# Nanobody mutations against a DUF4160 domain-containing protein

The target is a DUF4160 domain-containing protein from the FCB group of bacteria, and the sequence used may be just one domain of it. Its site spans helical and strand surfaces with neighbouring loops, mixing aliphatic side chains with lysines and glutamates.

Target: MPTLLILFGLRFYFYSNDHEPFHIHVESSDGIAKYGIENGEVLLIKNEGLKIKDLKLAESIIEENKEIFEKEWNRFFGKDA

Starting nanobody (VHH): EVQLVESGGGVVQPGGSLRLSCAASGFTFSKVNSYWYRQAAGIERELIASISKKGGTDYVDSVKGRFTISRDNSENTMYLQMNSLRAEDTGLYYCTAQIDVDEGGRIITKIYWGQGTLVTVSS

Folding the sequences together gives this model.
């Protein structure tokens, strides 16, 4: 599971064997959440245990880094990856 | 067939109280994680409160101690009790539910939103 970023006790990663659209998983000691991007907007898809403070922080970090995260995802799952 | 309908918004003075309701059809609140969001003009939607299917609650710091999320399983209704309201609480309030559905042998999460109910806190 490739790690994109670790910041403020949050680990941002994606599954290496998923057939899903571009999704970012966020892990903390409290649990795991999943985010997607729909029409350029970061969207919480599923939350299992993260508190709202961390959900909002994760959303902000993804928003600031979504282009870089998408490039890394494409590199990993693209034809040349 | 899944619907969320908010009600209870209105105009209130600072320091006042409102109770928002979110009536659900097509699913049961006790079986899903549910949230309240709000949106002020020109600002992105803000997640402000959550209630898990097990009943655990959480809040954004700006509303802790003032807002209480709850649900009544017999009425299949989620609530947001808003006390000590401030001008900055003005906005459109949405309830949401994250529901797992089976589509073509895959489990996907669908997010359902109500239409929103307007809360105006004005002096």
């Amino acid at each position: 599971m490739p790690t994109l970023l670790i910041l403020f006790g949050l680990r941002f990663y994606f599954y290496s064997n998923d057939h899903e659209p571009f999704h970012i998983h966020v892990e903390s000691s409290d649990g795991i959440a999943k985010y997607g991007i729909e029409n350029g907007e970061v969207l919480l898809i599923k939350n299992e245990g993260l508190k709202i403070k961390d959900l909002k922080l994760a959303e902000s970090i993804i928003e600031e880094n979504k282009e870089i995260f998408e490039k890394e995802w494409n590199r990993f799952f693209g034809k040349d990856a | 067939e899944v619907q969320l309908v908010e009600s209870g918004g209105g105009v209130v003075q600072p320091g006042g109280s409102l109770r928002l309701s979110c009536a659900a059809s097509g699913f049961t609140f006790s079986k899903v994680n549910s949230y309240w969001y709000r949106q002020a003009a020109g600002i992105e939607r803000e997640l402000i409160a959550s209630i898990s299917k097990k009943g655990g609650t959480d809040y954004v710091d700006s509303v802790k101690g003032r807002f209480t999320i709850s649900r009544d399983n017999s009425e299949n209704t989620m609530y947001l009790q808003m006390n000590s309201l401030r001008a900055e609480d003005t906005g459109l309030y949405y309830c949401t539910a994250q529901i797992d559905v089976d589509e073509g042998g895959r489990i996907i999460t669908k997010i359902y939103w109500g239409q929103g109910t307007l809360v105006t806190v004005s002096s």

All structures and binding changes here are computed rather than measured, reflecting how a predictive model rates each variant's interface. Numbering is sequential along each chain, not an antibody scheme, and residues belong to the binder unless marked as the target's.

At the start, framework Leu47 rests on target Ile52 and Leu55, while Glu46 pairs with target Lys56. In CDR1, Asn33 hydrogen-bonds to the backbone of target Asn47. In CDR3, Gln98 and Thr109 lie against target Lys46 and Ile45, respectively. Each step mutates the parent, meaning the best design so far, and is compared with it.

## Step 1: Y35N + Q98K

Y35N + Q98K is predicted to weaken binding greatly. In the parent, CDR1 Tyr35 grazes target Asn47 and Gln98 leans on target Lys46; the variant has no reliable pose. Placing one lysine beside another may cause repulsion, though losing the aromatic ring could also matter.

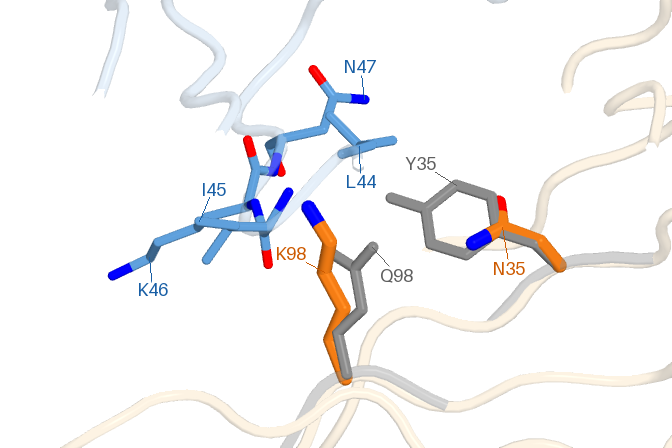
Q98K and Y35N overlaid on the parent's pose near target Leu44 to Asn47, with old side chains gray, new ones orange and target residues blue. Throughout, dashed lines are the polar contacts of just the one model drawn; the text follows the consensus of the predictions, so the two can differ.

## Step 2: N33L + T109Y

With N33L + T109Y, predicted affinity falls sharply. Leucine's side chain cannot reproduce the hydrogen bond from Asn33 to the target backbone, and tyrosine may be too bulky where Thr109 meets target Ile45. The variant cannot be placed confidently, so both explanations are inferences.

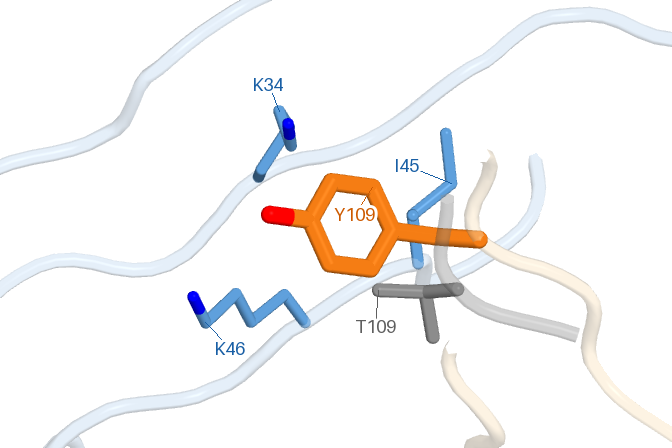
T109Y beside target Lys34, Ile45 and Lys46.

## Step 3: D100W + I111E

D100W + I111E badly underperforms in silico. In the parent's CDR3, Asp100 has no consistent partner and Ile111 brushes target Leu44 and Ile45. No dependable pose emerges, perhaps because a carboxylate suits that hydrophobic patch poorly or because tryptophan crowds the loop.

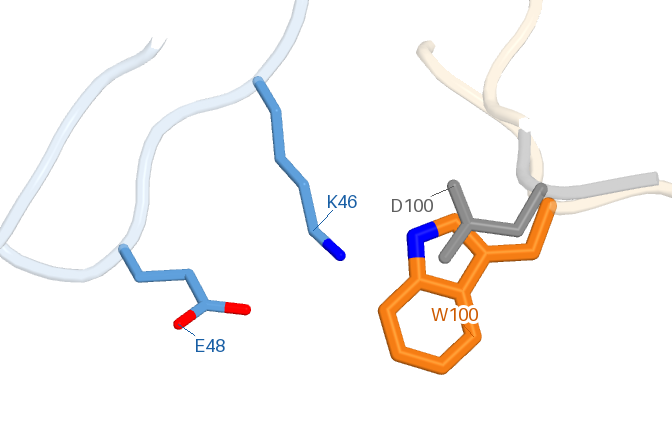
D100W overlaid on the parent's pose, with target Lys46 and Glu48.

## Step 4: N33R + D100E

For N33R + D100E, predicted affinity is much lower, and the binding geometry is uncertain. Arginine may be too long to replace the Asn33 hydrogen bond to target Asn47. Asp100 has no stable contact to lose, but a cost from lengthening it cannot be excluded.

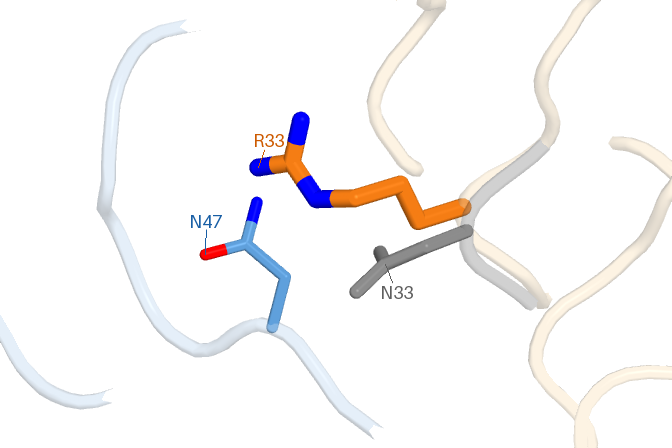
N33R next to target Asn47.

## Step 5: S52T + T109S

S52T + T109S is predicted to strengthen binding and becomes the parent. Position 52 in CDR2 makes no lasting contact with either side chain. Position 109 sheds a methyl group and moves its contact from target Ile45 to Lys46. Meanwhile, Gln98 gains a hydrogen bond to target Glu48 and Ile111 settles on target Leu44. The smaller serine may let CDR3 seat better, although the two mutations are not separated.

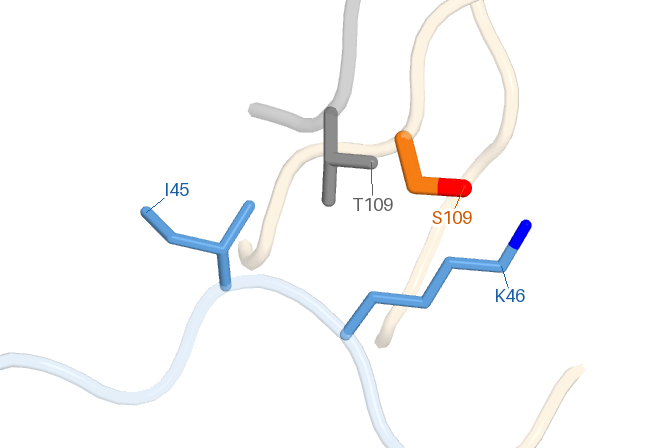
T109S with target Ile45 and Lys46.

## Step 6: N33H + S109G + I111V

N33H + S109G + I111V lowers predicted affinity steeply. His33 keeps the bond to target Asn47 and adds one to target Glu48, but Gln98 loses its own bond to that glutamate. Gly109 leaves target Lys46 and only skims target Ile45, while Val111 trades target Leu44 for Leu43. The smaller CDR3 residues may hold the loop less well against the strand.

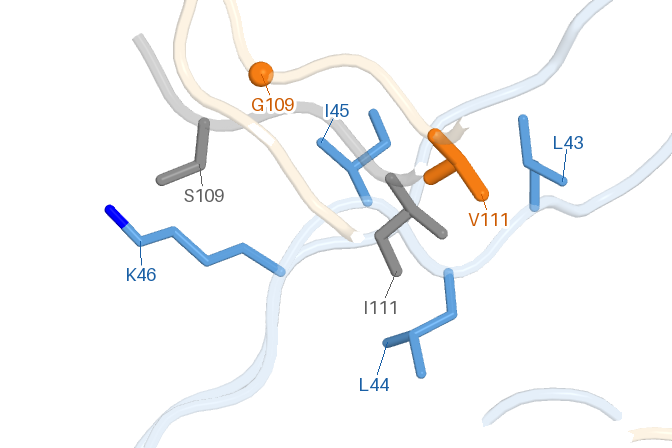
I111V and S109G along target Leu43 to Lys46.

## Step 7: Y35F + R106W + S109G

Predicted affinity drops heavily with Y35F + R106W + S109G, and no trustworthy pose remains. The mutations remove a hydroxyl near target Asn47, a CDR3 charge near target His19, and the serine side chain lying on target Lys46. Glycine may loosen the loop, but its share of the loss is unknown.

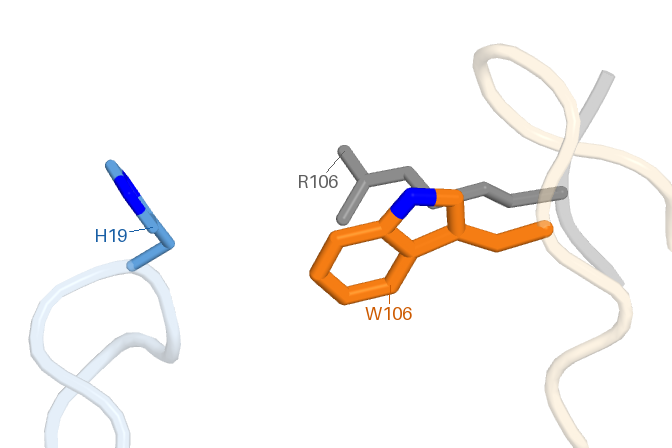
R106W near target His19.

## Step 8: I108S + I111M

I108S + I111M outperforms the parent in silico and is carried forward. Position 108 has no regular contact before or after, and Met111 covers target Leu44 and Ile45 just as isoleucine does. The contacts therefore leave the gain unexplained. Flexible, unbranched methionine might fit the patch better, or serine might suit an exposed loop position.

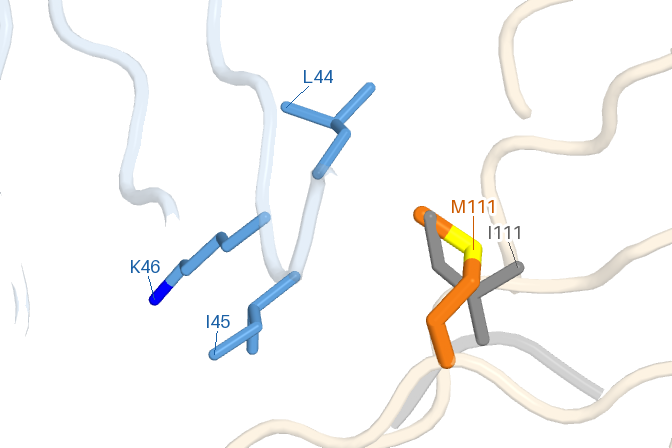
I111M beside target Leu44, Ile45 and Lys46.

## Step 9: Q98Y + R106T

Q98Y + R106T is predicted to weaken binding severely. In this parent, Gln98 lies on target Lys46 and hydrogen-bonds to both target Glu48 and the target Asn47 backbone, whereas Arg106 merely grazes target His19. The variant has no credible pose, plausibly because a rigid ring cannot substitute for glutamine's amide.

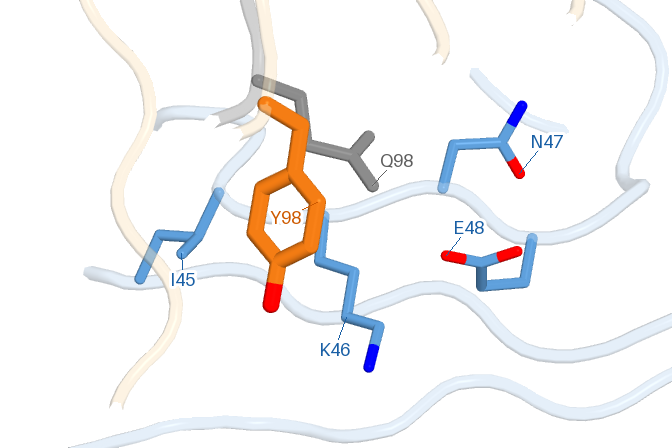
Q98Y with target Ile45 to Glu48.

## Step 10: Y35W + R106Y + M111F

With Y35W + R106Y + M111F, predicted affinity is far lower. Tyr35 and Met111 both press on target Leu44 in the parent, so enlarging them together may overfill that space. Arg106 also loses its charge near target His19. Without a reliable pose, these effects cannot be told apart.

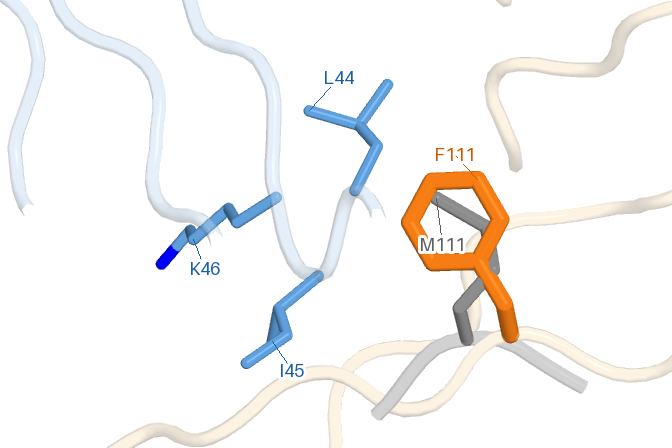
M111F near target Leu44, Ile45 and Lys46.

## Step 11: I99R + V101I + K110Y

Predicted affinity rises with I99R + V101I + K110Y, and all three enter the parent. Positions 99 and 101 still lack persistent contacts, and Tyr110 only brushes target Ile45, like the lysine it replaces. The gains appear at their neighbours: Asp100 forms a salt bridge with target Lys46, the Ile107 backbone hydrogen-bonds to target His19, and Ser108 meets target Glu20. This suggests an indirect effect on the shape of CDR3.

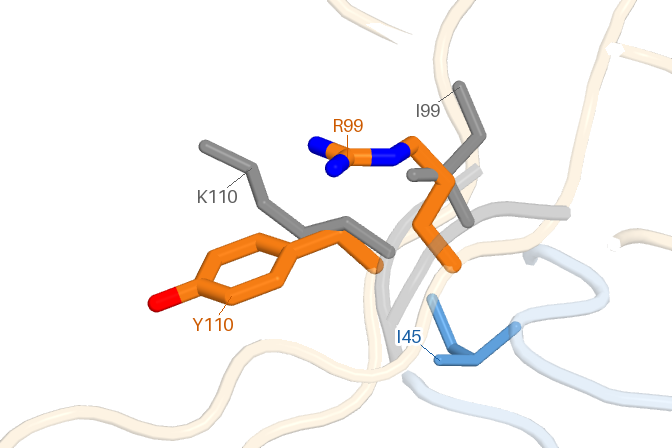
K110Y and I99R, shown with target Ile45.

## Step 12: Y59E + Y110F

Y59E + Y110F underperforms by a wide margin in silico. CDR2 position 59 stays in marginal contact with target Ile52, as does position 110 with target Ile45. Asp58 comes off target Lys51, though Glu44 also moves away from the like charge of target Glu59. These modest changes do not explain so large a loss.

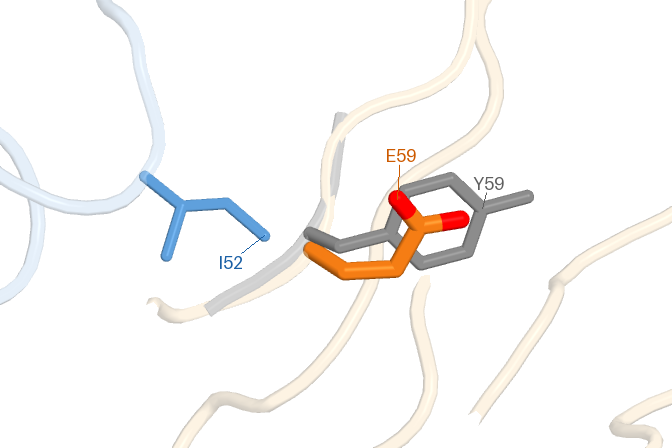
Y59E beside target Ile52.

## Step 13: D58W + I107N + S109I

D58W + I107N + S109I sends predicted affinity sharply down, leaving the pose unresolved. In the parent, Asp58 hydrogen-bonds to the backbone of target Ile52, and Ser109 now bonds to target Lys34 and, through its backbone, to target Glu20. Bulky hydrophobic replacements probably disrupt these polar fits. Ile107 bonds through its backbone, so any effect there may be conformational.

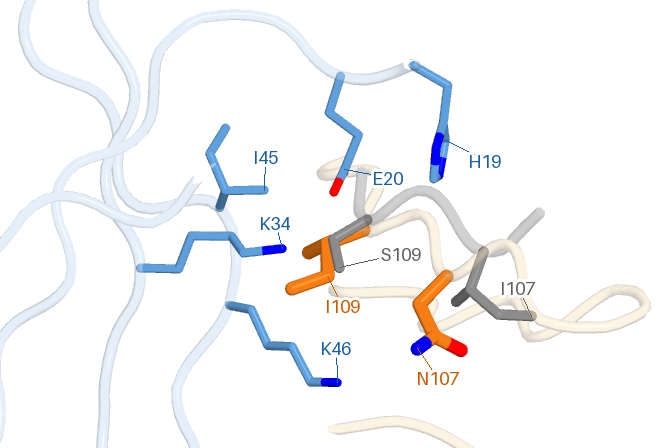
S109I and I107N overlaid on the parent's pose near target His19, Glu20 and Lys34.

## Step 14: Q98S + S109Q

Q98S + S109Q is predicted to bind much more weakly, with no convincing placement. Swapping these residues keeps both positions polar but changes their reach. Serine may fall short of target Asn47 and Glu48, while glutamine may be too long for the space by target Lys34.

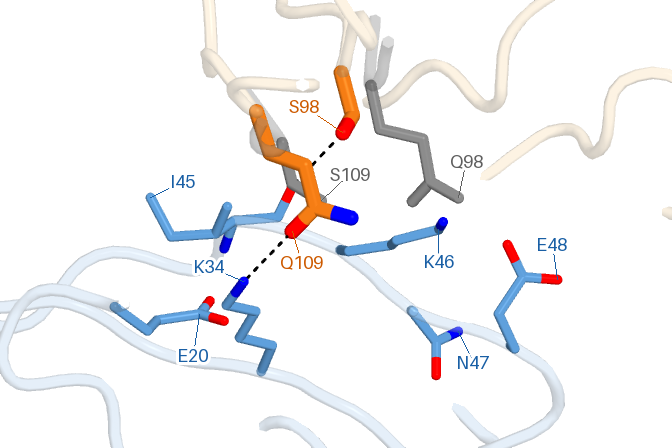
S109Q and Q98S with target Glu20, Lys34 and Ile45 to Glu48.

## Step 15: Q98D + S109N

For Q98D + S109N, predicted affinity falls a long way. Asp98 stays on target Lys46 but loses both hydrogen bonds, consistent with a carboxylate being unable to donate them. Asn109 holds no steady contact. The pose shifts, pairing the Arg99 backbone with that of target Ile45 and bringing Trp113 to target Glu41 and Leu43, but these additions apparently do not compensate.

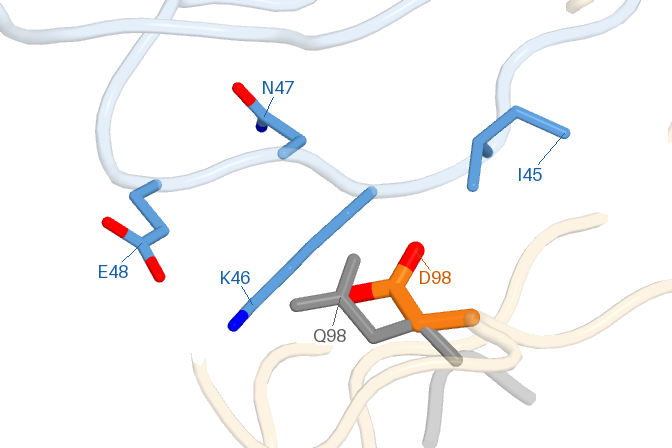
Q98D beside target Ile45 to Glu48.

## Step 16: R99I + S109T + Y110K

R99I + S109T + Y110K, which restores three starting residues, is predicted to weaken binding. Thr109 still touches target Lys46 but lacks serine's bonds to target Glu20 and Lys34. The contacts gained in step 11 also vanish, supporting the idea that these positions together help shape CDR3.

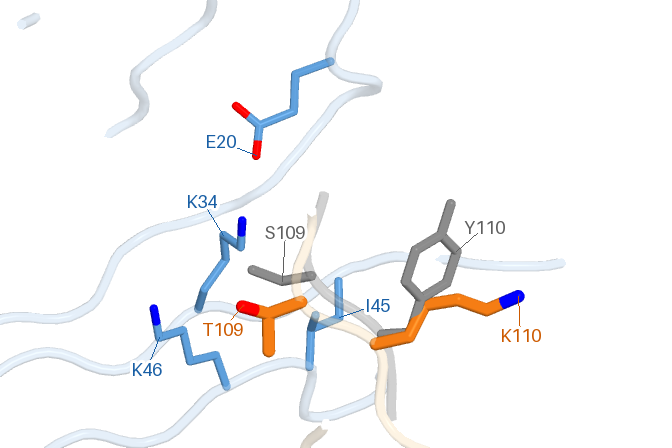
S109T and Y110K near target Glu20, Lys34, Ile45 and Lys46.

## Step 17: Y35S + D100Y

Y35S + D100Y strongly underperforms in silico and yields no secure pose. Serine is probably too small to cover target Leu44 as Tyr35 does, and neutral tyrosine cannot keep the salt bridge between Asp100 and target Lys46.

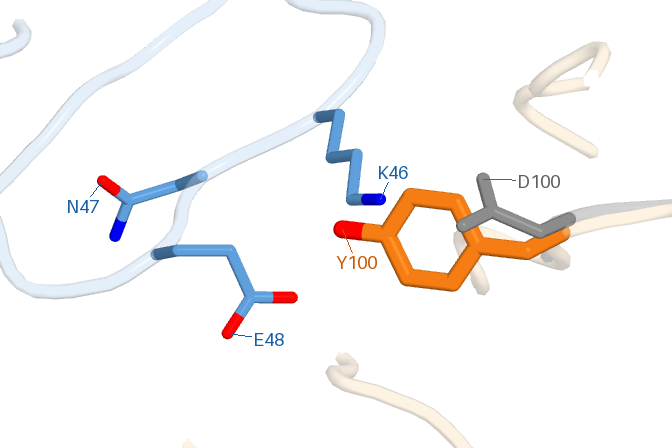
D100Y overlaid on the parent's pose, with target Lys46, Asn47 and Glu48.

## Step 18: Y59L + S109Y + M111I

With Y59L + S109Y + M111I, predicted affinity is far below the parent's. Position 59 remains peripheral. Tyr109 lies against target His23, Lys34 and Ile45 and still bonds to that lysine, but no longer to target Glu20. Ile111 slides from target Leu44 to Leu43, and Gln98 exchanges its bonds to target Asn47 and Glu48 for one to the target Leu44 backbone. CDR3 seems displaced along the strand, which may outweigh the ring's new packing.

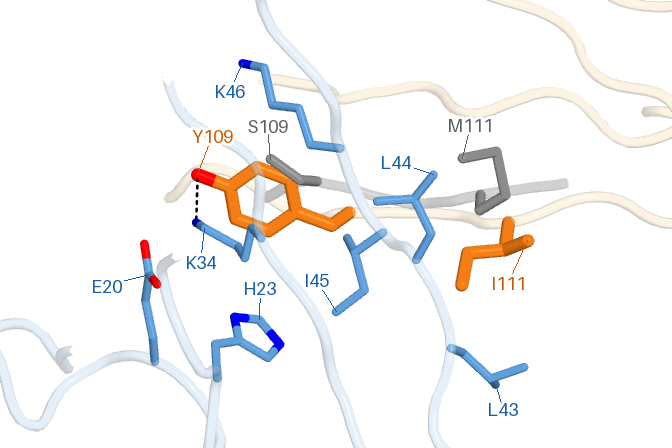
S109Y and M111I with target His23, Lys34 and Leu43 to Lys46.

## Step 19: Y110K + M111I

Y110K + M111I is predicted to weaken binding greatly. Both positions keep their target contacts, yet Ile107 loses its bond to target His19, and Ser108 and Ser109 lose their hold on target Glu20. Step 16 shares Y110K and similar losses, hinting that Tyr110 supports this stretch of loop.

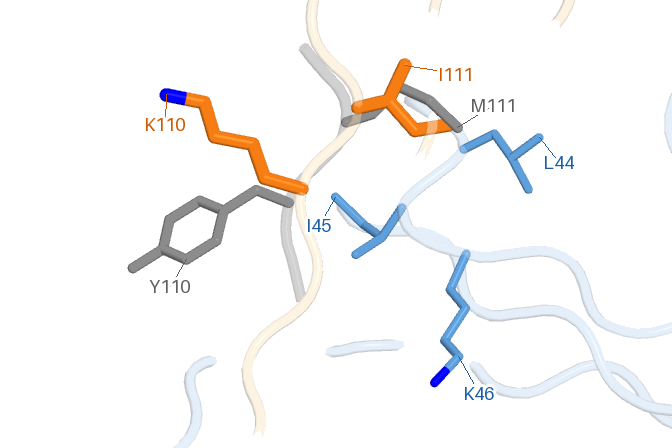
M111I and Y110K beside target Leu44, Ile45 and Lys46.

## The final design

The best design is the parent from step 11, carrying S52T + I99R + V101I + I108S + T109S + K110Y + I111M. Its predicted affinity is much higher than the starting nanobody's, and its interface is modelled with confidence.

Final nanobody: EVQLVESGGGVVQPGGSLRLSCAASGFTFSKVNSYWYRQAAGIERELIASITKKGGTDYVDSVKGRFTISRDNSENTMYLQMNSLRAEDTGLYYCTAQRDIDEGGRISSYMYWGQGTLVTVSS

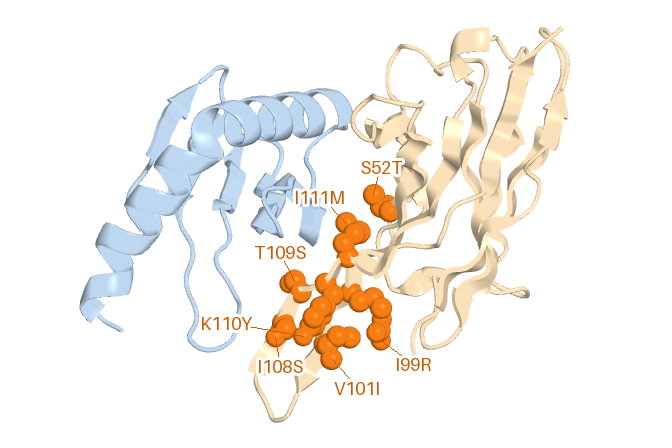
The final complex, with the target pale blue, the binder pale orange and side chains that differ from the start as orange spheres.

## What this target wants from a binder

The predictions favor closely sized polar residues in CDR3: an amide at 98 for target Asn47 and Glu48, a carboxylate at 100 for target Lys46, and a small serine at 109 by target Lys34 and Glu20. Arg106 pairs with target Asp18, while the backbone of the following residues bonds to target His19 and Glu20, possibly supported by Arg99 and Tyr110.

Moderate hydrophobic bulk is favored over target Leu44, supplied by Tyr35 and Met111, with Asn33 bonding to the target backbone nearby. Leu47, Asp58 and Val60 cover the region from target Lys51 to Lys56, and framework Arg45 and Glu46 form salt bridges with target Glu41 and Lys56, respectively.

The predictions disfavor variants that replace Asn33, Tyr35, Gln98 or Asp100, put glycine or anything larger than serine at 109, or place a charge or ring at 111. New contacts that come with a displaced CDR3 also fare poorly. Every step combines mutations, so these preferences are inferred from patterns across variants and are not isolated effects.